Mutating a nanobody against a Fibularhizoctonia psychrophila protein

The target is a nitroreductase domain-containing protein from Fibularhizoctonia psychrophila.

Target sequence: MQSARVVLLTGAASQNLWAAVRTEFLATLGDNASAVEMHSAKFDGYAAGFGTVLFFEDQATLDKMAAAFPGVPDGFAAFSQNSTGMLQFAVWTALKAEGLGASLQHHGMAPSVAAAITQQLGISADWKNTAIMPFGVPTAEPGEKTFLPIEERVLDFE

Starting nanobody, numbered sequentially along the chain: QVQLVESGGGSVQAGGSLRLSCAASGNIFRFALMGWFRQGPGKEREGVASIEIILVDTYYTDSVKGRFTISQDNAKNTIYLQMNSLKPEDTAMYFCAGARGYSKERLDPSKYDYWGRGTQVTVSS

Folding the sequences together gives this model.
Amino acid sequence: MQSARVVLLTGAASQNLWAAVRTEFLATLGDNASAVEMHSAKFDGYAAGFGTVLFFEDQATLDKMAAAFPGVPDGFAAFSQNSTGMLQFAVWTALKAEGLGASLQHHGMAPSVAAAITQQLGISADWKNTAIMPFGVPTAEPGEKTFLPIEERVLDFE
Amino acid sequence: QVQLVESGGGSVQAGGSLRLSCAASGNIFRFALMGWFRQGPGKEREGVASIEIILVDTYYTDSVKGRFTISQDNAKNTIYLQMNSLKPEDTAMYFCAGARGYSKERLDPSKYDYWGRGTQVTVSS
């Protein structure tokens, strides 16, 4: 069974999605004016892109799989997260091959944001949002990064 | 607390035009759907037009297709109803409405949670 679900929004639909996500997410920040200001600028950037890919895992499908294989408790939750991560990376790579930039956003981890997304798009509440990927023409180079030594992250045994 | 306020009603002769506005006191992006409904004398309230706020898809009752256009202005948190080629049977009190949750019955008044007070449209022969 395939648990992954995807919604592609472009143009005005993408801009309107980000206005809805912004509305719900900023409400979760309460009276924290500096956090509201910081996130507000980021939402402007997400809304300005060409489009947005929404990633979901269908909990109804995962529940059926878990019921069919009861000897693997909690396994399907892990399999689901691994699978959606691979799909997200595949989509990101395909967009890069088209000359587009993208980022992964996780505002749907807030329950009120996740609910607003499914309610306002008229899709099943069983679709659990795993990521929101705005994409478009890149406007900047990635910032410089620092890395832990590879020896601390990769072990090689013979 | 979201309030919906209609304006733009009035009297017009058949064949004329009017544009209704519905300003939301808050943010329209809290709604899945917004729409226009009308109630004529001695009649039940009926759906006229609705719009999906994120997808901008529109829906119309058959009697107004081609004559009425619903639209949204995101910056003003307002929806509009452009009514052209008006007929006497369009005479009604027109109400703006909003729904927080999506419904496939996009013109069913029972699916809408927030209502304005209405604006009168009168079309004379």

All structures and binding effects here are predictions, not measurements, and may be mistaken.

Q: In round 1, what comes of V to E at position 56, in the nanobody's CDR2 loop?

A: The modelled interaction gets much weaker, and the starting design remains the incumbent, the best so far. V56 only grazes target N16, yet with glutamate there the nanobody cannot be placed reliably on the target. A charge may be costly this close to the interface, although so light a contact says little about the cause.

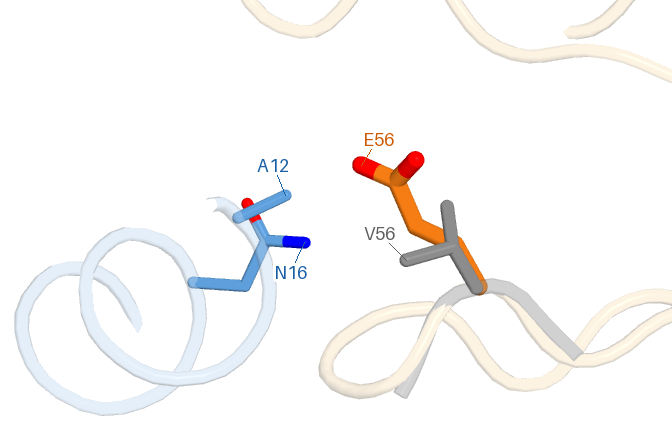
V to E at position 56, overlaid on the earlier pose, with the old side chain gray, the new one orange and target A12 and N16 blue. Only one of the repeated predictions is pictured each time, with dashes for its possible hydrogen bonds; the text goes by what most predictions agree on, which may be fewer bonds.

Q: Round 2 combines F to L at position 29 and F to Y at position 31, both in CDR1, with G to R at position 101 in CDR3. How does it fare?

A: The modelled interaction is far weaker, so the incumbent stays. F29 lies against target N16, A19 and A20 on a helix, and its backbone hydrogen-bonds to target Q120. F31 and G101 merely brush target Q120 and Q119, respectively. Leucine may cover the helix less well than a flat ring, but the variant has no dependable pose and the mutations cannot be judged separately.

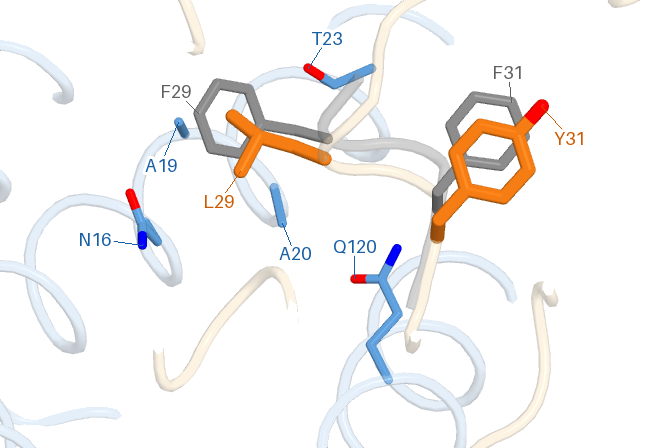
F to L at position 29 and F to Y at position 31, with target N16, A19, A20, T23 and Q120.

Q: What does F to Y at position 31 do alone in round 3?

A: It greatly weakens the modelled interaction and is dropped. Tyrosine adds just a hydroxyl to a ring that hardly reaches target Q120, yet the binding position becomes uncertain. The contacts do not explain this, though F31 may help shape its own loop. This mutation could be enough to account for round 2.

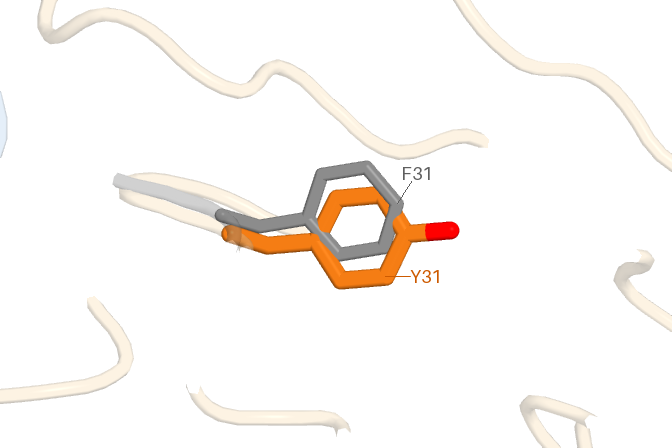
F to Y at position 31, with no target residue near enough to draw.

Q: Round 4 pairs F to T at position 31 with I to M at position 54, in CDR2. What happens?

A: The modelled interaction becomes much weaker than the incumbent's, and no reliable pose emerges. I54 nestles against target N16, L17 and L121, with a backbone hydrogen bond to N16. A branched, nonpolar side chain suits those leucines, and the longer, more flexible methionine may fit less neatly. Losing the F31 ring could equally be responsible.

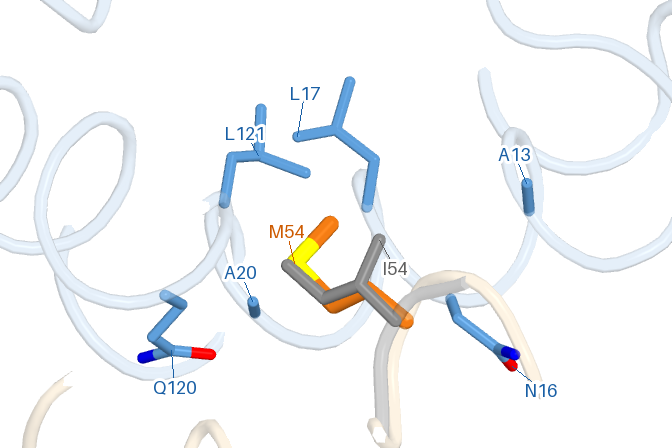
I to M at position 54, overlaid on the earlier pose near target N16, L17 and L121.

Q: What follows in round 5 from F to H at position 29 and R to Q at position 30, both in CDR1?

A: A far weaker modelled interaction, which leaves the incumbent in place. Histidine brings a polar ring to where F29 covers target A19 and A20, while glutamine shortens and neutralizes a side chain that rests on target T23. Either could matter, and the variant's pose is too uncertain to show new contacts.

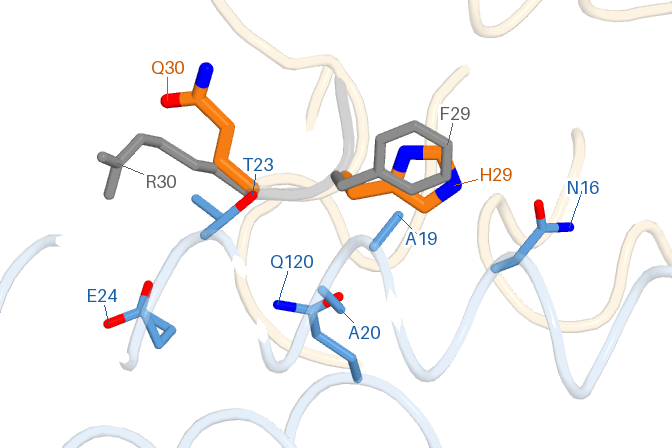
F to H at position 29 and R to Q at position 30, overlaid on the earlier pose near target A19, A20, T23 and E24.

Q: Round 6 brings E to R at position 52 in CDR2 and E to D at position 105 in CDR3. What is the effect?

A: The modelled interaction gets stronger, and both mutations pass into a new incumbent. E52 has no lasting contact with the target, whereas the longer R52 hydrogen-bonds to the backbone of target L121. Position 105 makes no consistent contact before or after. Arginine is therefore the likelier contributor, though it is not tested alone.

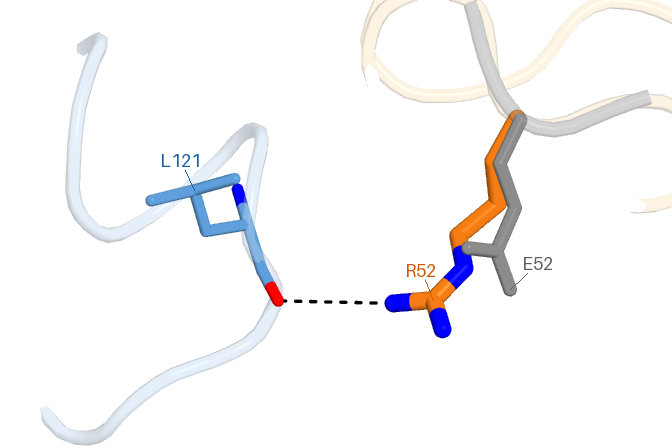
E to R at position 52, beside target L121.

Q: How does G to K at position 101, in CDR3, turn out in round 7?

A: It strengthens the modelled interaction, and K101 joins R52 and D105 in the incumbent. Glycine scarcely meets target Q119, but lysine lies against it, so the benefit plausibly comes from the surface its long side chain adds. The bond from R52 to target L121 disappears, which suggests that it is not essential.

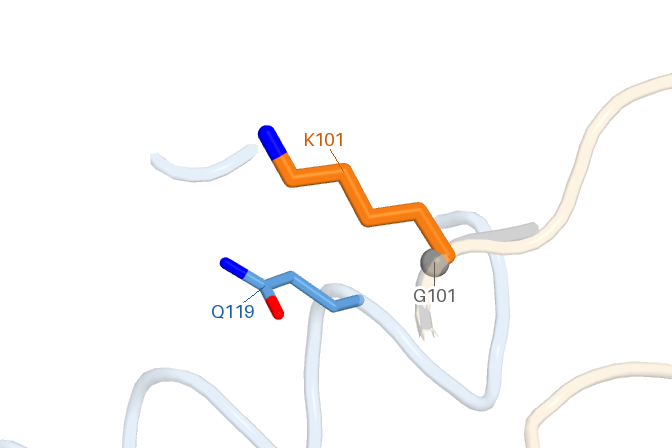
G to K at position 101, beside target Q119.

Q: Round 8 tries F to V at position 29 with I to A at position 54. Where does that lead?

A: To a much weaker modelled interaction, so neither is kept. In the incumbent, F29 covers target N16, A19 and A20, while I54 touches target Q120 as well as N16, L17 and L121. Both replacements are nonpolar but smaller, and the nanobody loses its well-defined placement. Nonpolar character alone seems insufficient at one or both positions.

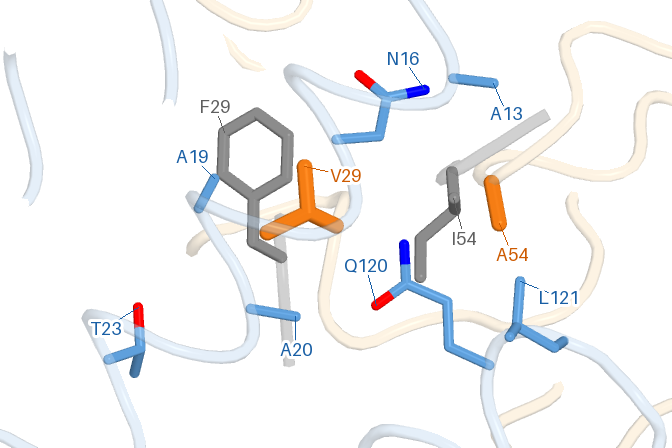
I to A at position 54 and F to V at position 29, with target N16, A19, A20, Q120 and L121.

Q: What about round 9, with N to H at position 27 in CDR1 and I to S at position 54?

A: The modelled interaction weakens sharply, and the incumbent holds. N27 hydrogen-bonds to target T23, which a bulkier histidine may not manage, and a small, polar serine offers little to target L17 and L121. Both explanations are tentative, since the mutations come together and yield no trustworthy pose.

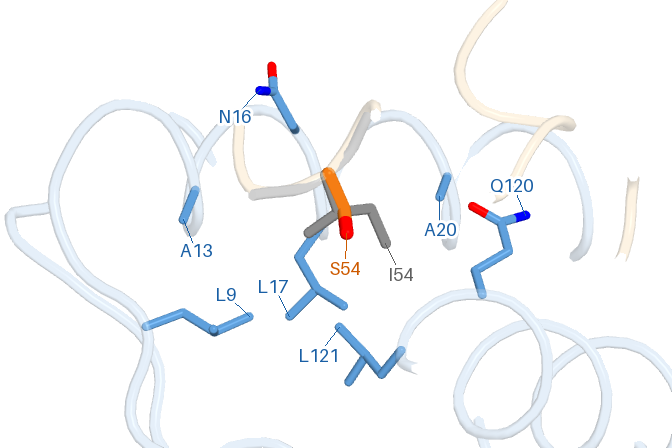
I to S at position 54, overlaid on the earlier pose near target N16, L17, Q120 and L121.

Q: In round 10, what does I to N at position 54 do by itself?

A: It makes the modelled interaction far weaker and is discarded. Asparagine is close to isoleucine in size, but it is shaped differently and would bring a polar amide up to target L17 and L121. The pose becomes unreliable from this mutation alone, which points to a preference for isoleucine's shape and nonpolar surface.

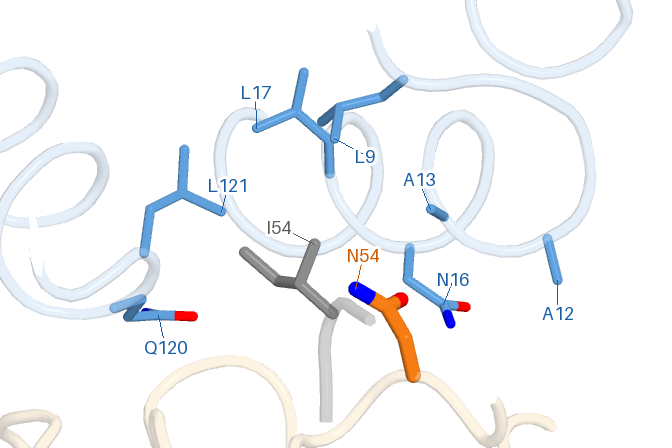
I to N at position 54, overlaid on the earlier pose near target A13, N16, L17 and L121.

Q: Round 11 makes two CDR1 mutations, N to R at position 27 and A to R at position 32. What results?

A: The modelled interaction is much weaker, and the incumbent is unchanged. The small A32 sits against target Q120, where arginine may not have room. R27 may also forfeit the hydrogen bond from N27 to target T23. No convincing pose is available to check either idea.

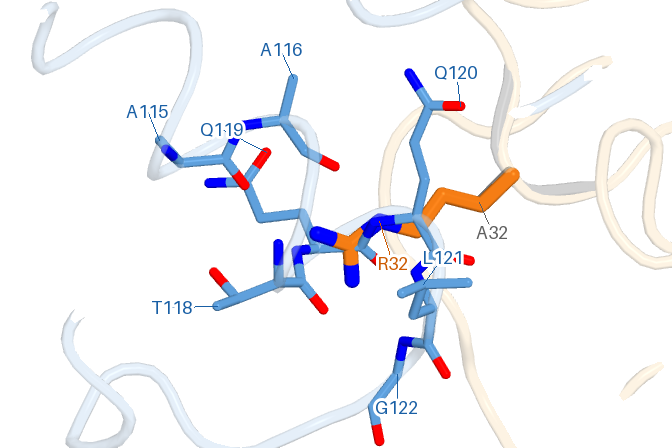
A to R at position 32, overlaid on the earlier pose near target A116, Q119, Q120 and L121.

Q: How does round 12 go, with I to T at position 54 and Y to F at position 102, in CDR3?

A: The modelled interaction gets weaker, so both are set aside. T54 keeps the backbone bond to target N16 and the contact with N16 and L17. It hydrogen-bonds to target Q120 but lets go of target L121, which the nanobody's R52 and L55 now engage. F102, like Y102, bonds backbone to backbone with target Q119 and rests on target G122. Threonine branches as isoleucine does, which may preserve the pose, while its smaller nonpolar surface is a likely but unisolated cause of the decline.

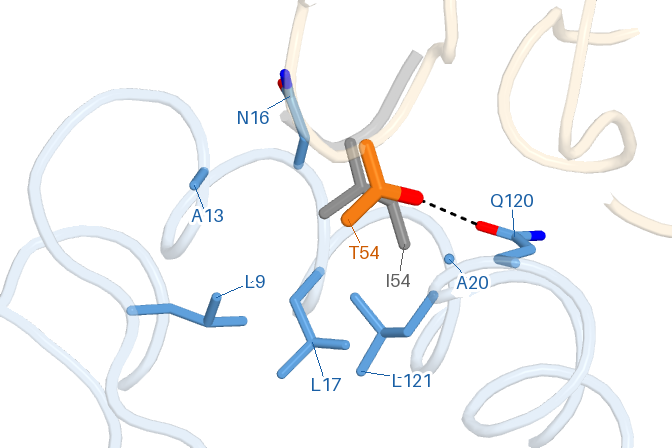
I to T at position 54, with target N16, L17, Q120 and L121.

Q: What is the result of F to M at position 29 in round 13?

A: A weaker modelled interaction, so the incumbent keeps F29. Methionine still touches target N16, A19 and A20 and retains the backbone bond to target Q120. Elsewhere, N27 settles against target T23, R52 regains its bond to target L121, and R30 replaces the nanobody's R100 in a salt bridge with target E24. These contacts do not explain the loss, but a rigid ring may fit the helix better than a flexible chain.

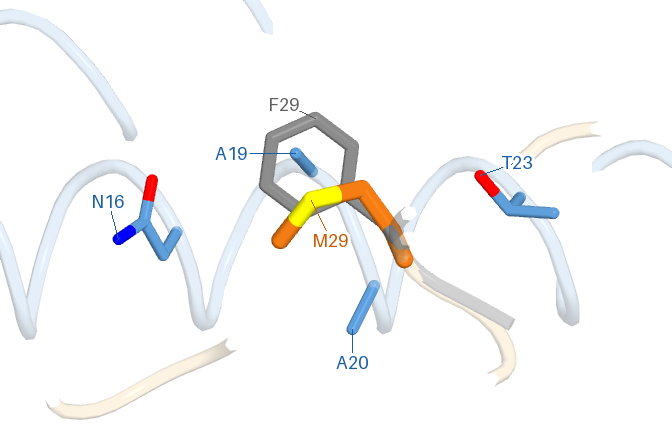
F to M at position 29, with target N16, A19, A20 and T23.

Q: Round 14 joins F to S at position 29 and R to Y at position 30 with I to R at position 53, in CDR2. How does it compare?

A: Its modelled interaction is weaker than the incumbent's. S29 still touches target A19 and bonds through its backbone to target Q120. It adds hydrogen bonds to target T23 and the A19 backbone, but no longer covers N16 or A20. Y30 makes only glancing contact, as R30 does in the incumbent. R53 keeps the backbone bond to target N16 and adds bonds to that residue's backbone and to target Q120. The new polar bonds, which compete with water, may not repay the lost ring.

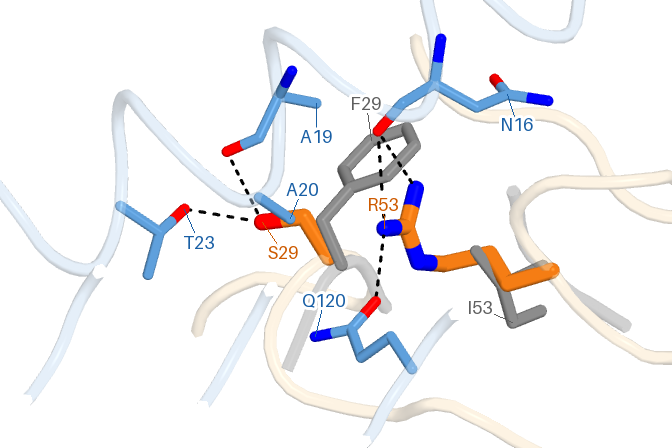
F to S at position 29 and I to R at position 53, with target N16, A19, A20, T23 and Q120.

Q: Round 15 alters each CDR, with N to T at position 27, D to E at position 57 and R to K at position 100. What happens?

A: The modelled interaction gets stronger, and all three enter the incumbent. T27 leans on target T23 where N27 made a hydrogen bond, and position 57 has no stable contact either way. K100 gives up the salt bridge from R100 to target E24 and only skims target Q119 and Q120. R30 takes over that bridge, and R52 bonds to target L121 again. Those same shifts accompany a loss in round 13, so they are not a full explanation, and no single mutation can be credited.

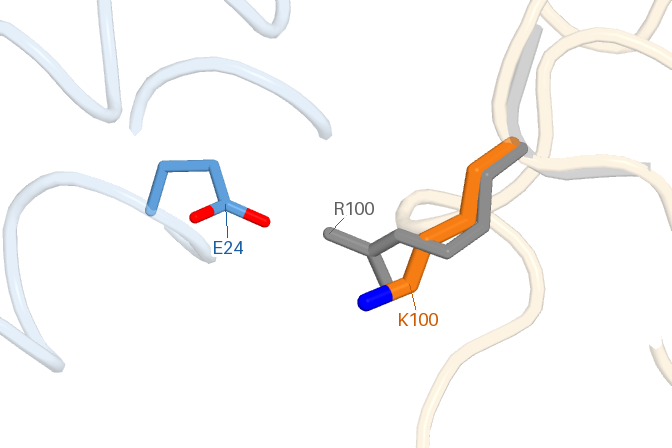
R to K at position 100, with target E24.

Q: In round 16, what comes of R to N at position 30, F to S at position 31 and Y to S at position 102?

A: The modelled interaction gets much weaker, and the incumbent stands. The short, neutral N30 loses the salt bridge to target E24 and the close contact with target T23. S102 keeps the backbone bond to target Q119 but no longer covers target G122. S31, like F31, hardly meets target Q120, though round 3 shows that this position is sensitive. Any of the three could contribute.

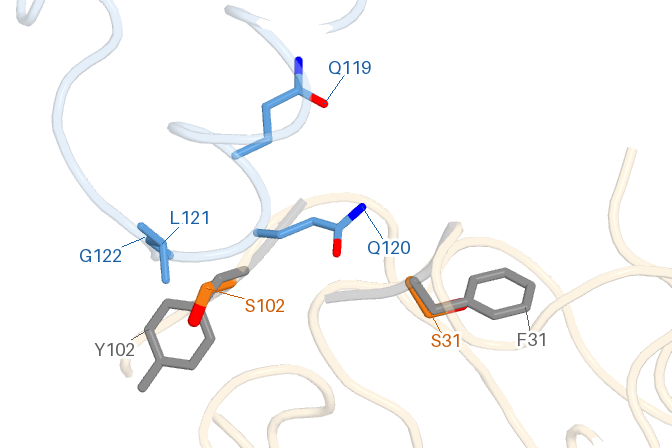
Y to S at position 102 and F to S at position 31, with target Q119, Q120, L121 and G122.

The best design is the incumbent from round 15, which carries T27, R52, E57, K100, K101 and D105. Its modelled interaction is far stronger than that of the starting nanobody, and its interface is predicted with confidence.

Final sequence: QVQLVESGGGSVQAGGSLRLSCAASGTIFRFALMGWFRQGPGKEREGVASIRIILVETYYTDSVKGRFTISQDNAKNTIYLQMNSLKPEDTAMYFCAGAKKYSKDRLDPSKYDYWGRGTQVTVSS

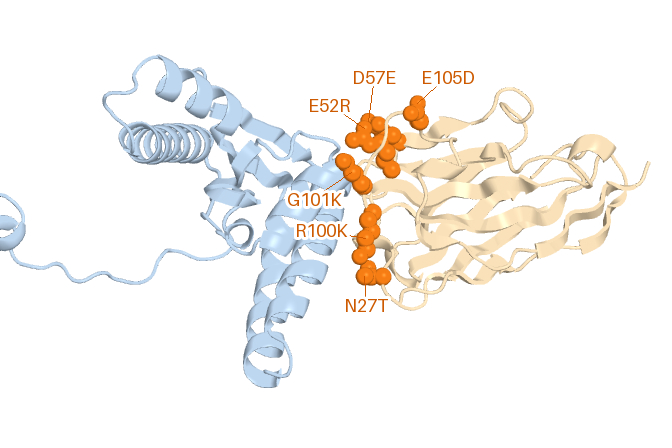
The whole final complex, with the target pale blue, the nanobody pale orange and the side chains that differ from the start as orange spheres.

Against this target, the predictions favor a binder built around well-fitted nonpolar side chains. They prefer phenylalanine at position 29, over target N16, A19 and A20, and isoleucine at position 54, against target N16, L17, Q120 and L121. Hydrogen bonds run from the backbones of I53 and I54, and from framework residue N74, to target N16, and from the backbones of F29 and Y102 to target Q120 and Q119, respectively.

Around that core, the predictions favor lysine over glycine at position 101, beside target Q119. With less certainty, because the evidence comes from combined mutations, they favor arginine at 30 for target E24, arginine at 52 for the backbone of target L121, threonine at 27 against target T23, a small residue at 32 by target Q120 and a ring at 102 over target G122. They argue against smaller, more polar or more flexible side chains at positions 29 and 54, even where new hydrogen bonds form. They also argue against glutamate at 56 and against replacing F31, although both positions touch the target only lightly.